# Fitting a nanobody to a response regulator receiver domain

Oily side chains gain from being buried, while charged ones resist leaving water unless a partner awaits them. A binder for this site on a response regulator receiver domain-containing protein from Desulfacinum faced both at once: exposed hydrophobic residues lay among acidic and basic ones, spread over helices and strands.

Target sequence: MRWIYVVDDSPLFVNRVREVVDEFPDAALLGMSNNLKDAWMEIREWKPDIVVVDLQLGEESGLVLLHRIKKELPDMRVIMTTGSLFPQYRKQCLQAGADGFVSKGGDPAQELVQALRACMKG

Starting nanobody: QVQLQESGGGLVQAGGSLRLSCAASGSISNVSSTTWYRQAPGKQREWVATMFRRGLKIYASSVEGRFTLSRDNAKNTVYLQMNSLKPEDTAVYYCNLLADKEAYWGQGTQVTVSS

Predicted starting complex, target first:
Amino acid sequence: MRWIYVVDDSPLFVNRVREVVDEFPDAALLGMSNNLKDAWMEIREWKPDIVVVDLQLGEESGLVLLHRIKKELPDMRVIMTTGSLFPQYRKQCLQAGADGFVSKGGDPAQELVQALRACMKG
Amino acid sequence: QVQLQESGGGLVQAGGSLRLSCAASGSISNVSSTTWYRQAPGKQREWVATMFRRGLKIYASSVEGRFTLSRDNAKNTVYLQMNSLKPEDTAVYYCNLLADKEAYWGQGTQVTVSS
Repeated sequence: MRWIYVVDDSPLFVNRVREVVDEFPDAALLGMSNNLKDAWMEIREWKPDIVVVDLQLGEESGLVLLHRIKKELPDMRVIMTTGSLFPQYRKQCLQAGADGFVSKGGDPAQELVQALRACMKG
Repeated sequence: QVQLQESGGGLVQAGGSLRLSCAASGSISNVSSTTWYRQAPGKQREWVATMFRRGLKIYASSVEGRFTLSRDNAKNTVYLQMNSLKPEDTAVYYCNLLADKEAYWGQGTQVTVSS
């Protein structure tokens, strides 16, 4: 069983992640939060296998959480997401160590399936 | 060990309301979420709504705006308030609790909406 944790302040996107995860027989949605403080506390407590993190969480950047995870929990996989259409965000997130990237503006379900499959192989 | 008991089902006319309860007992720790599912005769189980530990609630599109999740942590109970009920809402409603990465299921409660 691979446990998925979502950090996003959009209930619509969290529901999209739930729908995608339900298609994976060996994955389950463990929890969610809408801010970095709660996310970091729960991620450390529950140790999910994969975290899906919104790049923009109100005034905060999801890159802060990515850096913390990669420093302190290196086995944990991080998929970054964004509603922005700027293509440089994909390169920025991957260069910062993200294990995947999903644009909410395109077909986020297809991109999320692909990112999850890649994380589960490794 | 966690035990779940659903209650609050019954027969109601279309347009009416019911409130379902999912009461948890036993050694309850590290709750991640509580989810309602429903299953009508001859159909597959359908996701209805989920409440996460931090209070976020997500709903199936078929029930959004009509159904509302709430909880009473002192009673270890999650509620599903069902308003503006339709005959299509007729089903057995099941509660699922995810705690300590273990899923627990209730036995279900029947909801019947007459036209």

All structures and binding effects described here came from predictions, not measurements. Numbering runs sequentially along each chain rather than following an antibody scheme. Each variant was compared with the parent sequence, the best design up to that point, and only improvements were carried forward.

## 1. R54L and K101Y

The binder's Arg54, in CDR2, formed salt bridges with target Asp38 and Glu42. Its Lys101, in CDR3, lay against target Trp3 and Leu30 and hydrogen-bonded to the backbone of Trp46. With R54L and K101Y made, binding was likely to be poorer.

Tyr101 kept the lysine's contacts, but Leu54 sat against the two acids without balancing their charge. The lost salt bridges were a plausible cause, though neither mutation was tested alone.

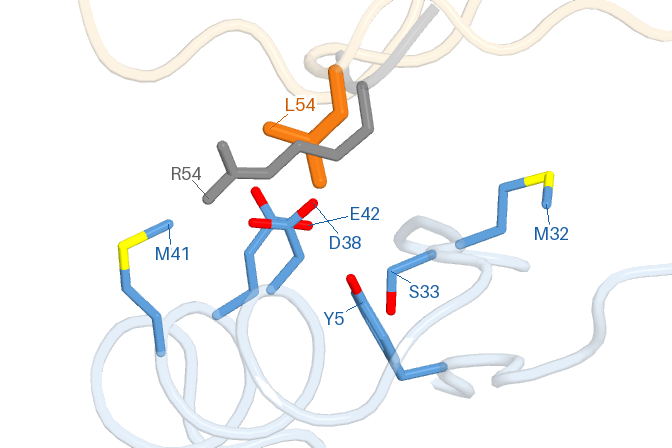
R54L near target Asp38, Met41 and Glu42, with the old side chain in gray, the new one in orange and target residues in blue. Here and below, any dashes link polar atoms that lie close in one sampled model; some don't hold up in repeat predictions, and the text doesn't count them.

## 2. A99K

The binder's Ala99, in CDR3, had no steady contact with the target. The A99K variant was thought to be better able to bind, and it became the parent sequence.

Lys99 made no steady contact either, so contacts did not explain the gain. Longer-range attraction to the site's acidic residues was one possibility.

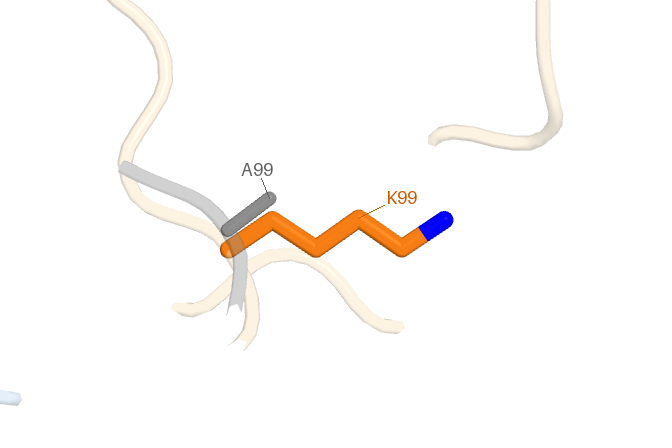
A99K, with no target residue close enough to be drawn.

## 3. S32N and A103Q

The binder's Ser32, in CDR1, rested on target Leu30 and Trp46, while Ala103 in CDR3 had no lasting contact. Adding S32N and A103Q was expected to make binding tighter, and both joined the parent sequence.

Asn32 touched the same residues, and Gln103 stayed off the target. The larger asparagine may have filled its space better, but the credit could not be divided.

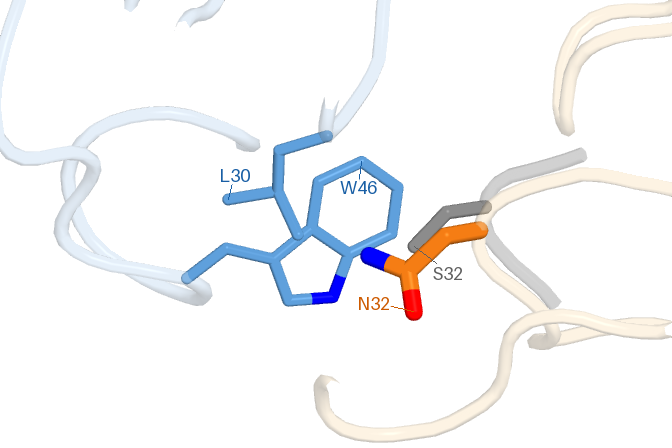
S32N beside target Leu30 and Trp46.

## 4. L98V

The binder's Leu98, in CDR3, packed against Trp3 and Leu30 on the target's strands. Swapping in L98V produced a much weaker binder in the prediction.

Val98 still touched Trp3 but no longer met Leu30. Valine is one carbon shorter and branches nearer the backbone, so it probably left part of this hydrophobic patch uncovered.

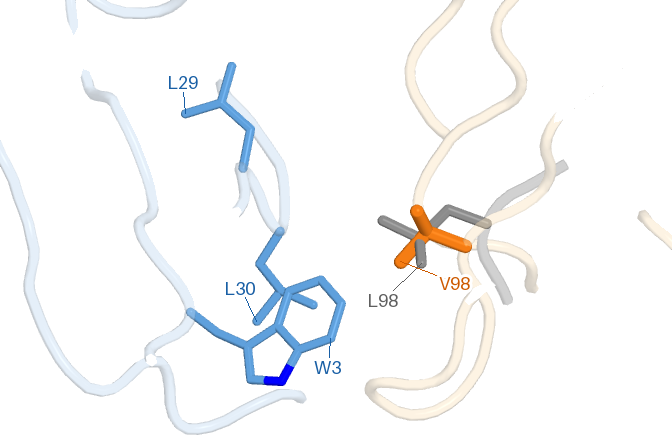
L98V near target Trp3, Leu29 and Leu30.

## 5. L56D and E102R

The binder's Leu56, in CDR2, lay along target Met32, Ser33 and Asn34, while Glu102 in CDR3 had no steady partner. L56D and E102R yielded a binder predicted to grip more firmly, and it became the parent sequence.

Asp56 stayed against Met32 and gained a hydrogen bond to Asn34, a natural pairing of carboxylate and amide. Arg102 made no steady contact, but replaced a negative charge with a positive one. Either mutation could have supplied the benefit.

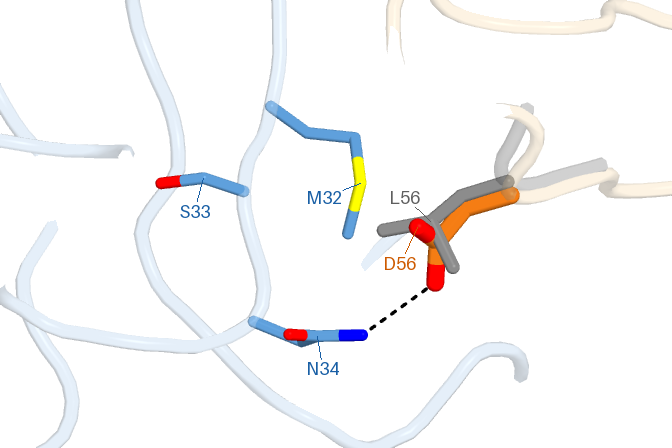
L56D alongside target Met32, Ser33 and Asn34.

## 6. N32D

The binder's Asn32 sat against target Leu30 and Trp46. With N32D made, binding was likely to be far poorer.

Asp32 kept only Trp46, and the hydrogen bond from binder Asp56 to target Asn34 also disappeared. Aspartate and asparagine have nearly the same shape, which pointed to the cost of placing a negative charge against hydrophobic side chains.

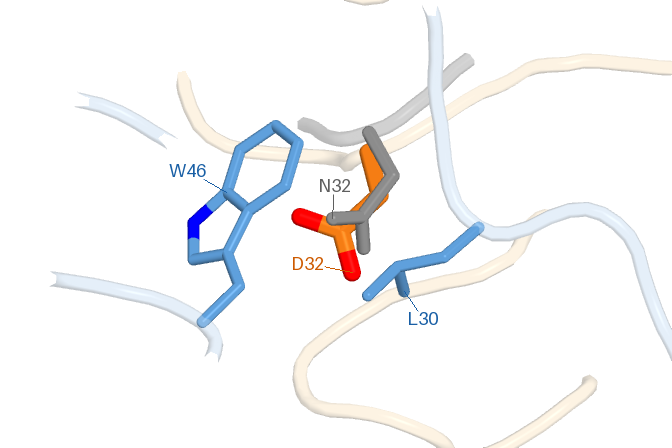
N32D next to target Leu30 and Trp46.

## 7. R53L

The binder's Arg53, in CDR2, formed a salt bridge with target Glu45 and leaned on Trp46. The R53L variant was thought to be about as able to bind as the parent sequence, which stayed in place.

Leu53 gave up the salt bridge but kept the tryptophan contact. That suggested the charge pair added little, or that hydrophobic packing could replace it.

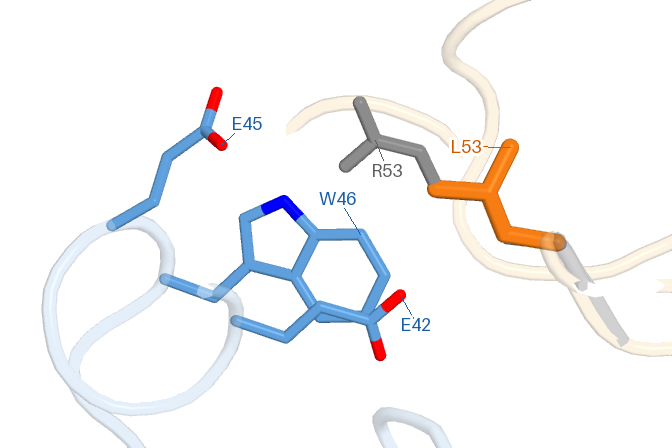
R53L near target Glu42, Glu45 and Trp46.

## 8. K101L

The binder's Lys101 packed on target Trp3 and Leu30 and, in this parent sequence, hydrogen-bonded to the backbone of both Trp46 and Lys47. Adding K101L was expected to make binding much weaker.

Leu101 preserved the packing but lost those hydrogen bonds. Lysine apparently did two jobs, covering the hydrophobic patch with its carbon chain and reaching the backbone with its amine. Leucine could do only the first.

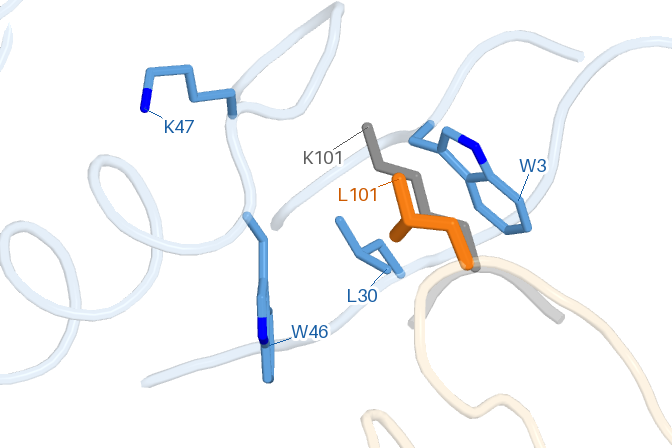
K101L among target Trp3, Leu30, Trp46 and Lys47.

## 9. R54F and L98I

The binder's Arg54 paired with target Asp38 and Glu42, and its Leu98 covered target Trp3 and Leu30. Swapping in R54F and L98I left a far weaker binder in the model.

Phe54 lay against Asp38, Met41 and Glu42 without salt bridges, although binder Arg53 picked one up with Glu42. Ile98, like valine, missed Leu30. Both losses could have contributed.

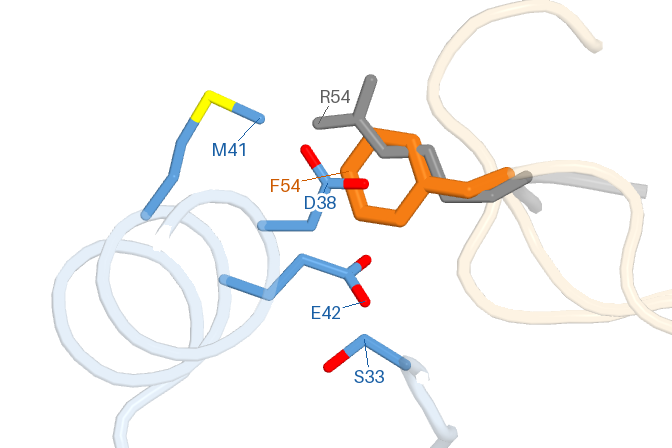
R54F near target Asp38, Met41 and Glu42.

## 10. I58Y and L98V

The binder's Ile58, in CDR2, nestled against Pro11, Val14, Asn15 and Arg18 on a target helix, while Leu98 spanned target Trp3 and Leu30. I58Y and L98V yielded a binder predicted to grip far less firmly.

Tyr58 traded Asn15 and Arg18 for Met32, and Val98 again missed Leu30. Because L98V was already very costly alone, the variant showed only that tyrosine did not rescue it.

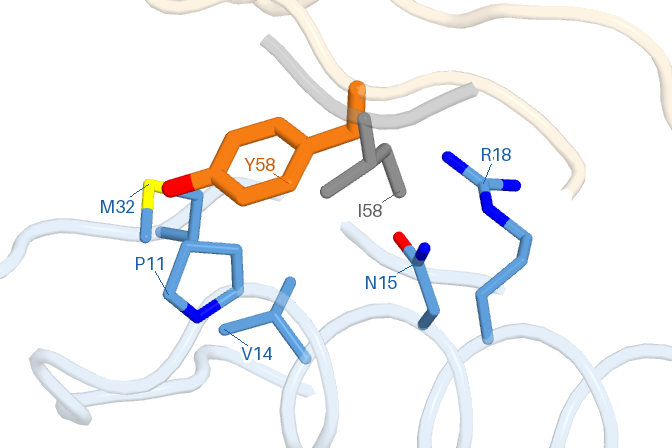
I58Y with target Pro11, Val14, Asn15, Arg18 and Met32.

## 11. R54Y and L98I

In the parent sequence, Arg54 bridged to target Asp38 and Glu42, and Leu98 touched target Trp3 and Leu30. With R54Y and L98I made, binding was likely to be poorer.

Tyr54 packed on the acids without salt bridges, and Ile98 reached only Trp3. The drop was smaller than with R54F and L98I, perhaps because tyrosine's hydroxyl suited the polar surroundings better than a bare ring.

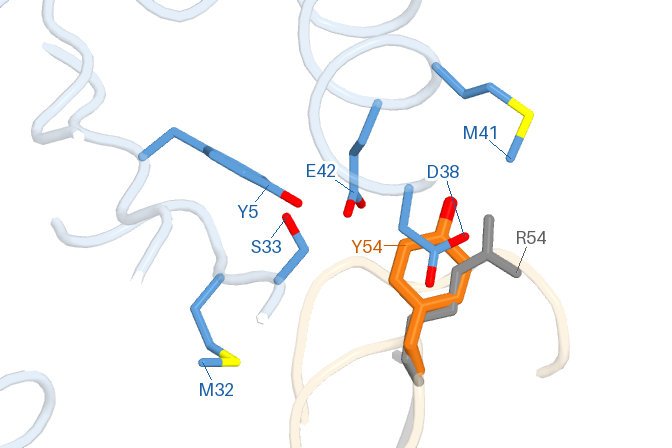
R54Y near target Asp38, Met41 and Glu42.

## 12. S33N and D56F

The binder's Ser33, in CDR1, had no steady contact, while its Asp56 touched target Met32 and hydrogen-bonded to Asn34. The S33N and D56F variant was thought to bind about as well as the parent sequence, and was not kept.

Asn33 only grazed target Leu29 and Leu30. Phe56 lost the hydrogen bond but spread across target Asp9, Pro11, Val14 and Met32. Broader packing may have offset the polar loss.

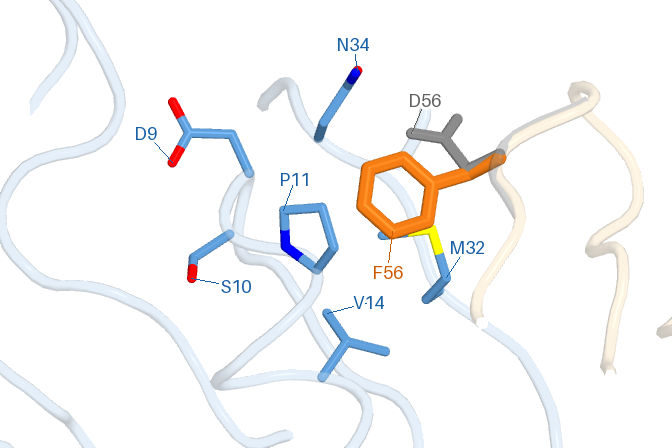
D56F near target Asp9, Pro11, Val14, Met32 and Asn34.

## 13. R53Y

The binder's Arg53 paired with target Glu45 and rested on Trp46. Adding R53Y was expected to make little difference to binding, so the parent sequence remained.

Tyr53 packed against Glu42 and Trp46 without the salt bridge. As with leucine, keeping the tryptophan covered seemed to be enough.

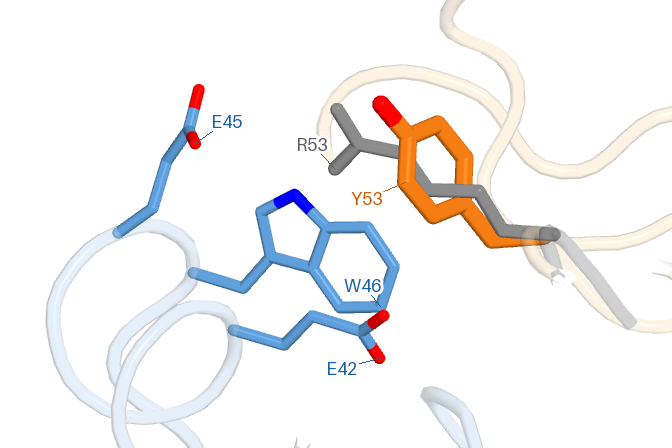
R53Y beside target Glu42, Glu45 and Trp46.

## 14. I58R

The binder's Ile58 contacted target Pro11, Val14, Asn15 and Arg18. Swapping in I58R gave a much weaker predicted binder.

Arg58 lost contact with Arg18. Elsewhere, binder Phe52 parted from target Val14, and binder Asp56 lost its hydrogen bond to target Asn34. A long cation was probably a poor fit for a partly hydrophobic spot beside another arginine.

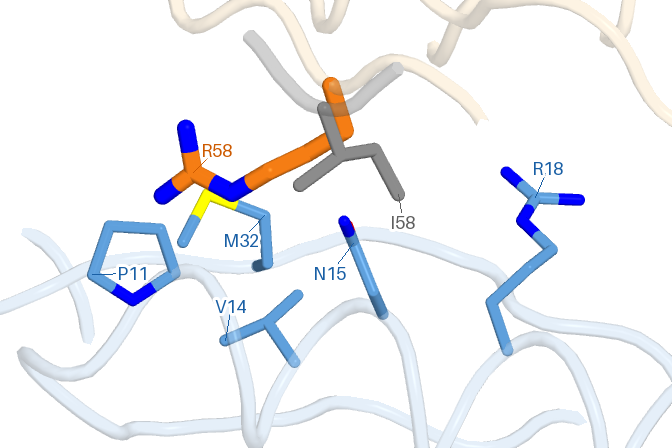
I58R near target Pro11, Val14, Asn15 and Arg18.

## 15. F52I and K101N

The binder's Phe52, in CDR2, lay over target Val14, Leu29, Gly31 and Met32. Its Lys101 touched target Trp3 and Leu30 and bonded to the backbone of Trp46 and Lys47. F52I and K101N yielded a binder predicted to grip far less firmly.

The model could not place this variant reliably, so its contacts were unknown. Losing the flat ring, the lysine's reach or both might have been responsible.

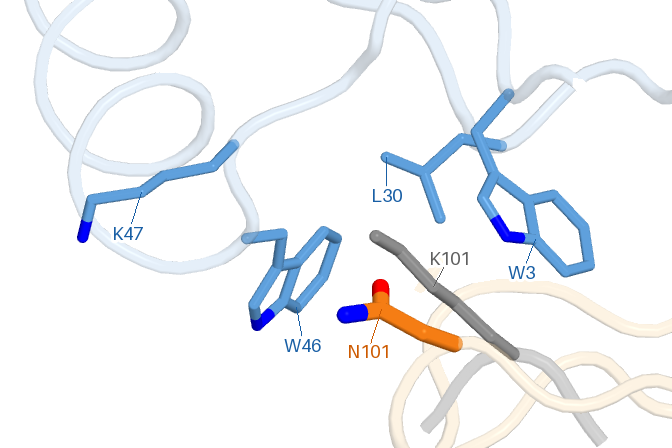
K101N with target Trp3, Leu30, Trp46 and Lys47.

## 16. R53Y and Q103E

The binder's Arg53 engaged target Glu45 and Trp46, while Gln103 had no steady contact. With R53Y and Q103E made, binding was likely to be poorer.

Tyr53 still touched Trp46, and Glu103 stayed off the target. Since R53Y alone was neutral, suspicion fell on Q103E. Its contacts offered no explanation, though added negative charge may have been unwelcome near a partly acidic site.

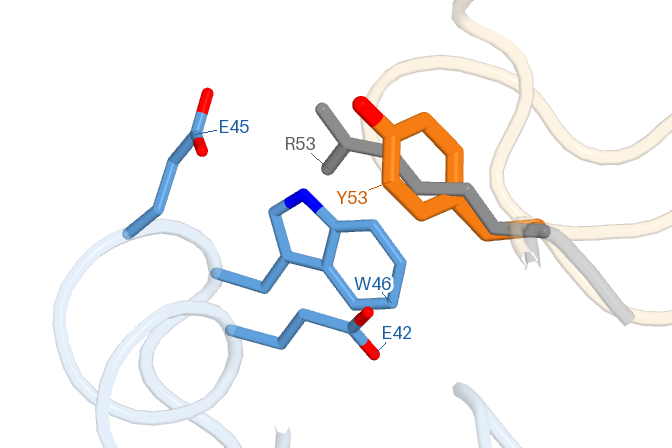
R53Y near target Glu42, Glu45 and Trp46.

## 17. R53F

The binder's Arg53 formed its salt bridge with target Glu45 and lay on Trp46. The R53F variant was thought to be roughly as able to bind, and the parent sequence was retained.

Phe53 packed on Glu42 and Trp46, just as tyrosine had alone. Neither a charge nor a hydroxyl appeared necessary here.

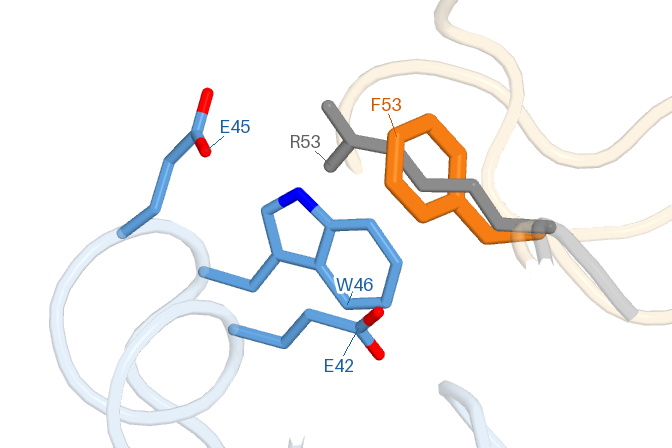
R53F alongside target Glu42, Glu45 and Trp46.

## 18. N32V and F52W

The binder's Asn32 touched target Leu30 and Trp46, and its Phe52 covered target Val14, Leu29, Gly31 and Met32. Adding N32V and F52W was expected to make binding far weaker.

Val32 kept the asparagine's contacts, but Trp52 lost Val14, and binder Ile58 came away from target Arg18. The larger ring may have fitted poorly, although the valine could not be ruled out.

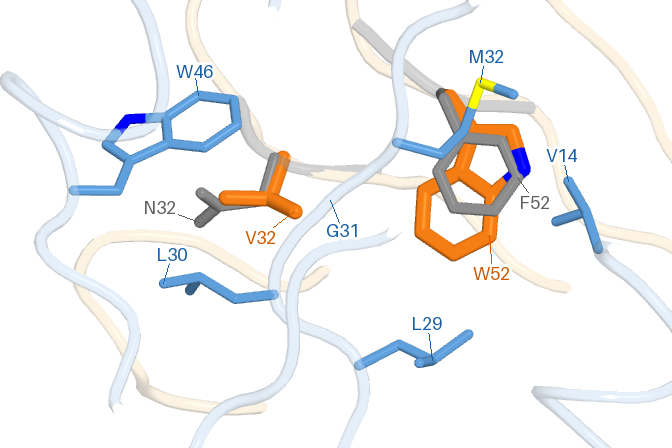
F52W and N32V with target Val14, Leu29, Leu30, Gly31, Met32 and Trp46.

## What this target wants from a binder

The best design was variant 5, carrying S32N, L56D, A99K, E102R and A103Q. It was predicted to bind far better than the starting nanobody, with a confidently modelled interface.

Final sequence: QVQLQESGGGLVQAGGSLRLSCAASGSISNVNSTTWYRQAPGKQREWVATMFRRGDKIYASSVEGRFTLSRDNAKNTVYLQMNSLKPEDTAVYYCNLLKDKRQYWGQGTQVTVSS

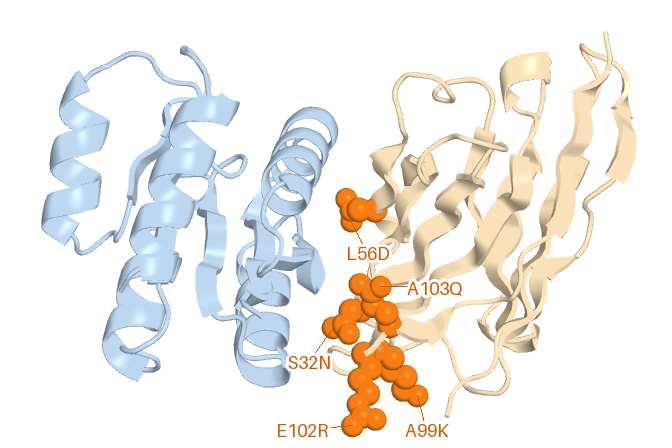
The final complex, with the target in pale blue, the binder in pale orange and the side chains that differ from the start as orange spheres.

The predictions favored closely fitted hydrophobic residues: binder Leu98 across target Trp3 and Leu30, Ile58 against the helix from Pro11 to Arg18, and probably Phe52 over Val14 and the strand from Leu29 to Met32. The binder's framework Trp47 also packed on target Asn15 and Arg18, but was never varied.

Among polar residues, they favored binder Lys101 reaching the backbone of target Trp46 and Lys47, and a small, uncharged residue such as Asn32 beside target Leu30 and Trp46. Binder Arg54 facing target Asp38 and Glu42 also looked worth keeping, though it was never changed alone.

Binder position 53 accepted arginine, leucine, tyrosine or phenylalanine against target Trp46. Position 56 appeared to allow either a hydrogen bond or broader packing. Off the contact surface, Lys99 helped, and the results at 102 and 103 were consistent with a preference for a less negative CDR3.

The predictions argued most clearly against aspartate at binder position 32, arginine at 58, valine at 98 and leucine at 101. With less certainty, they also disfavored resizing Phe52, placing isoleucine at 98 or removing the charge at 54.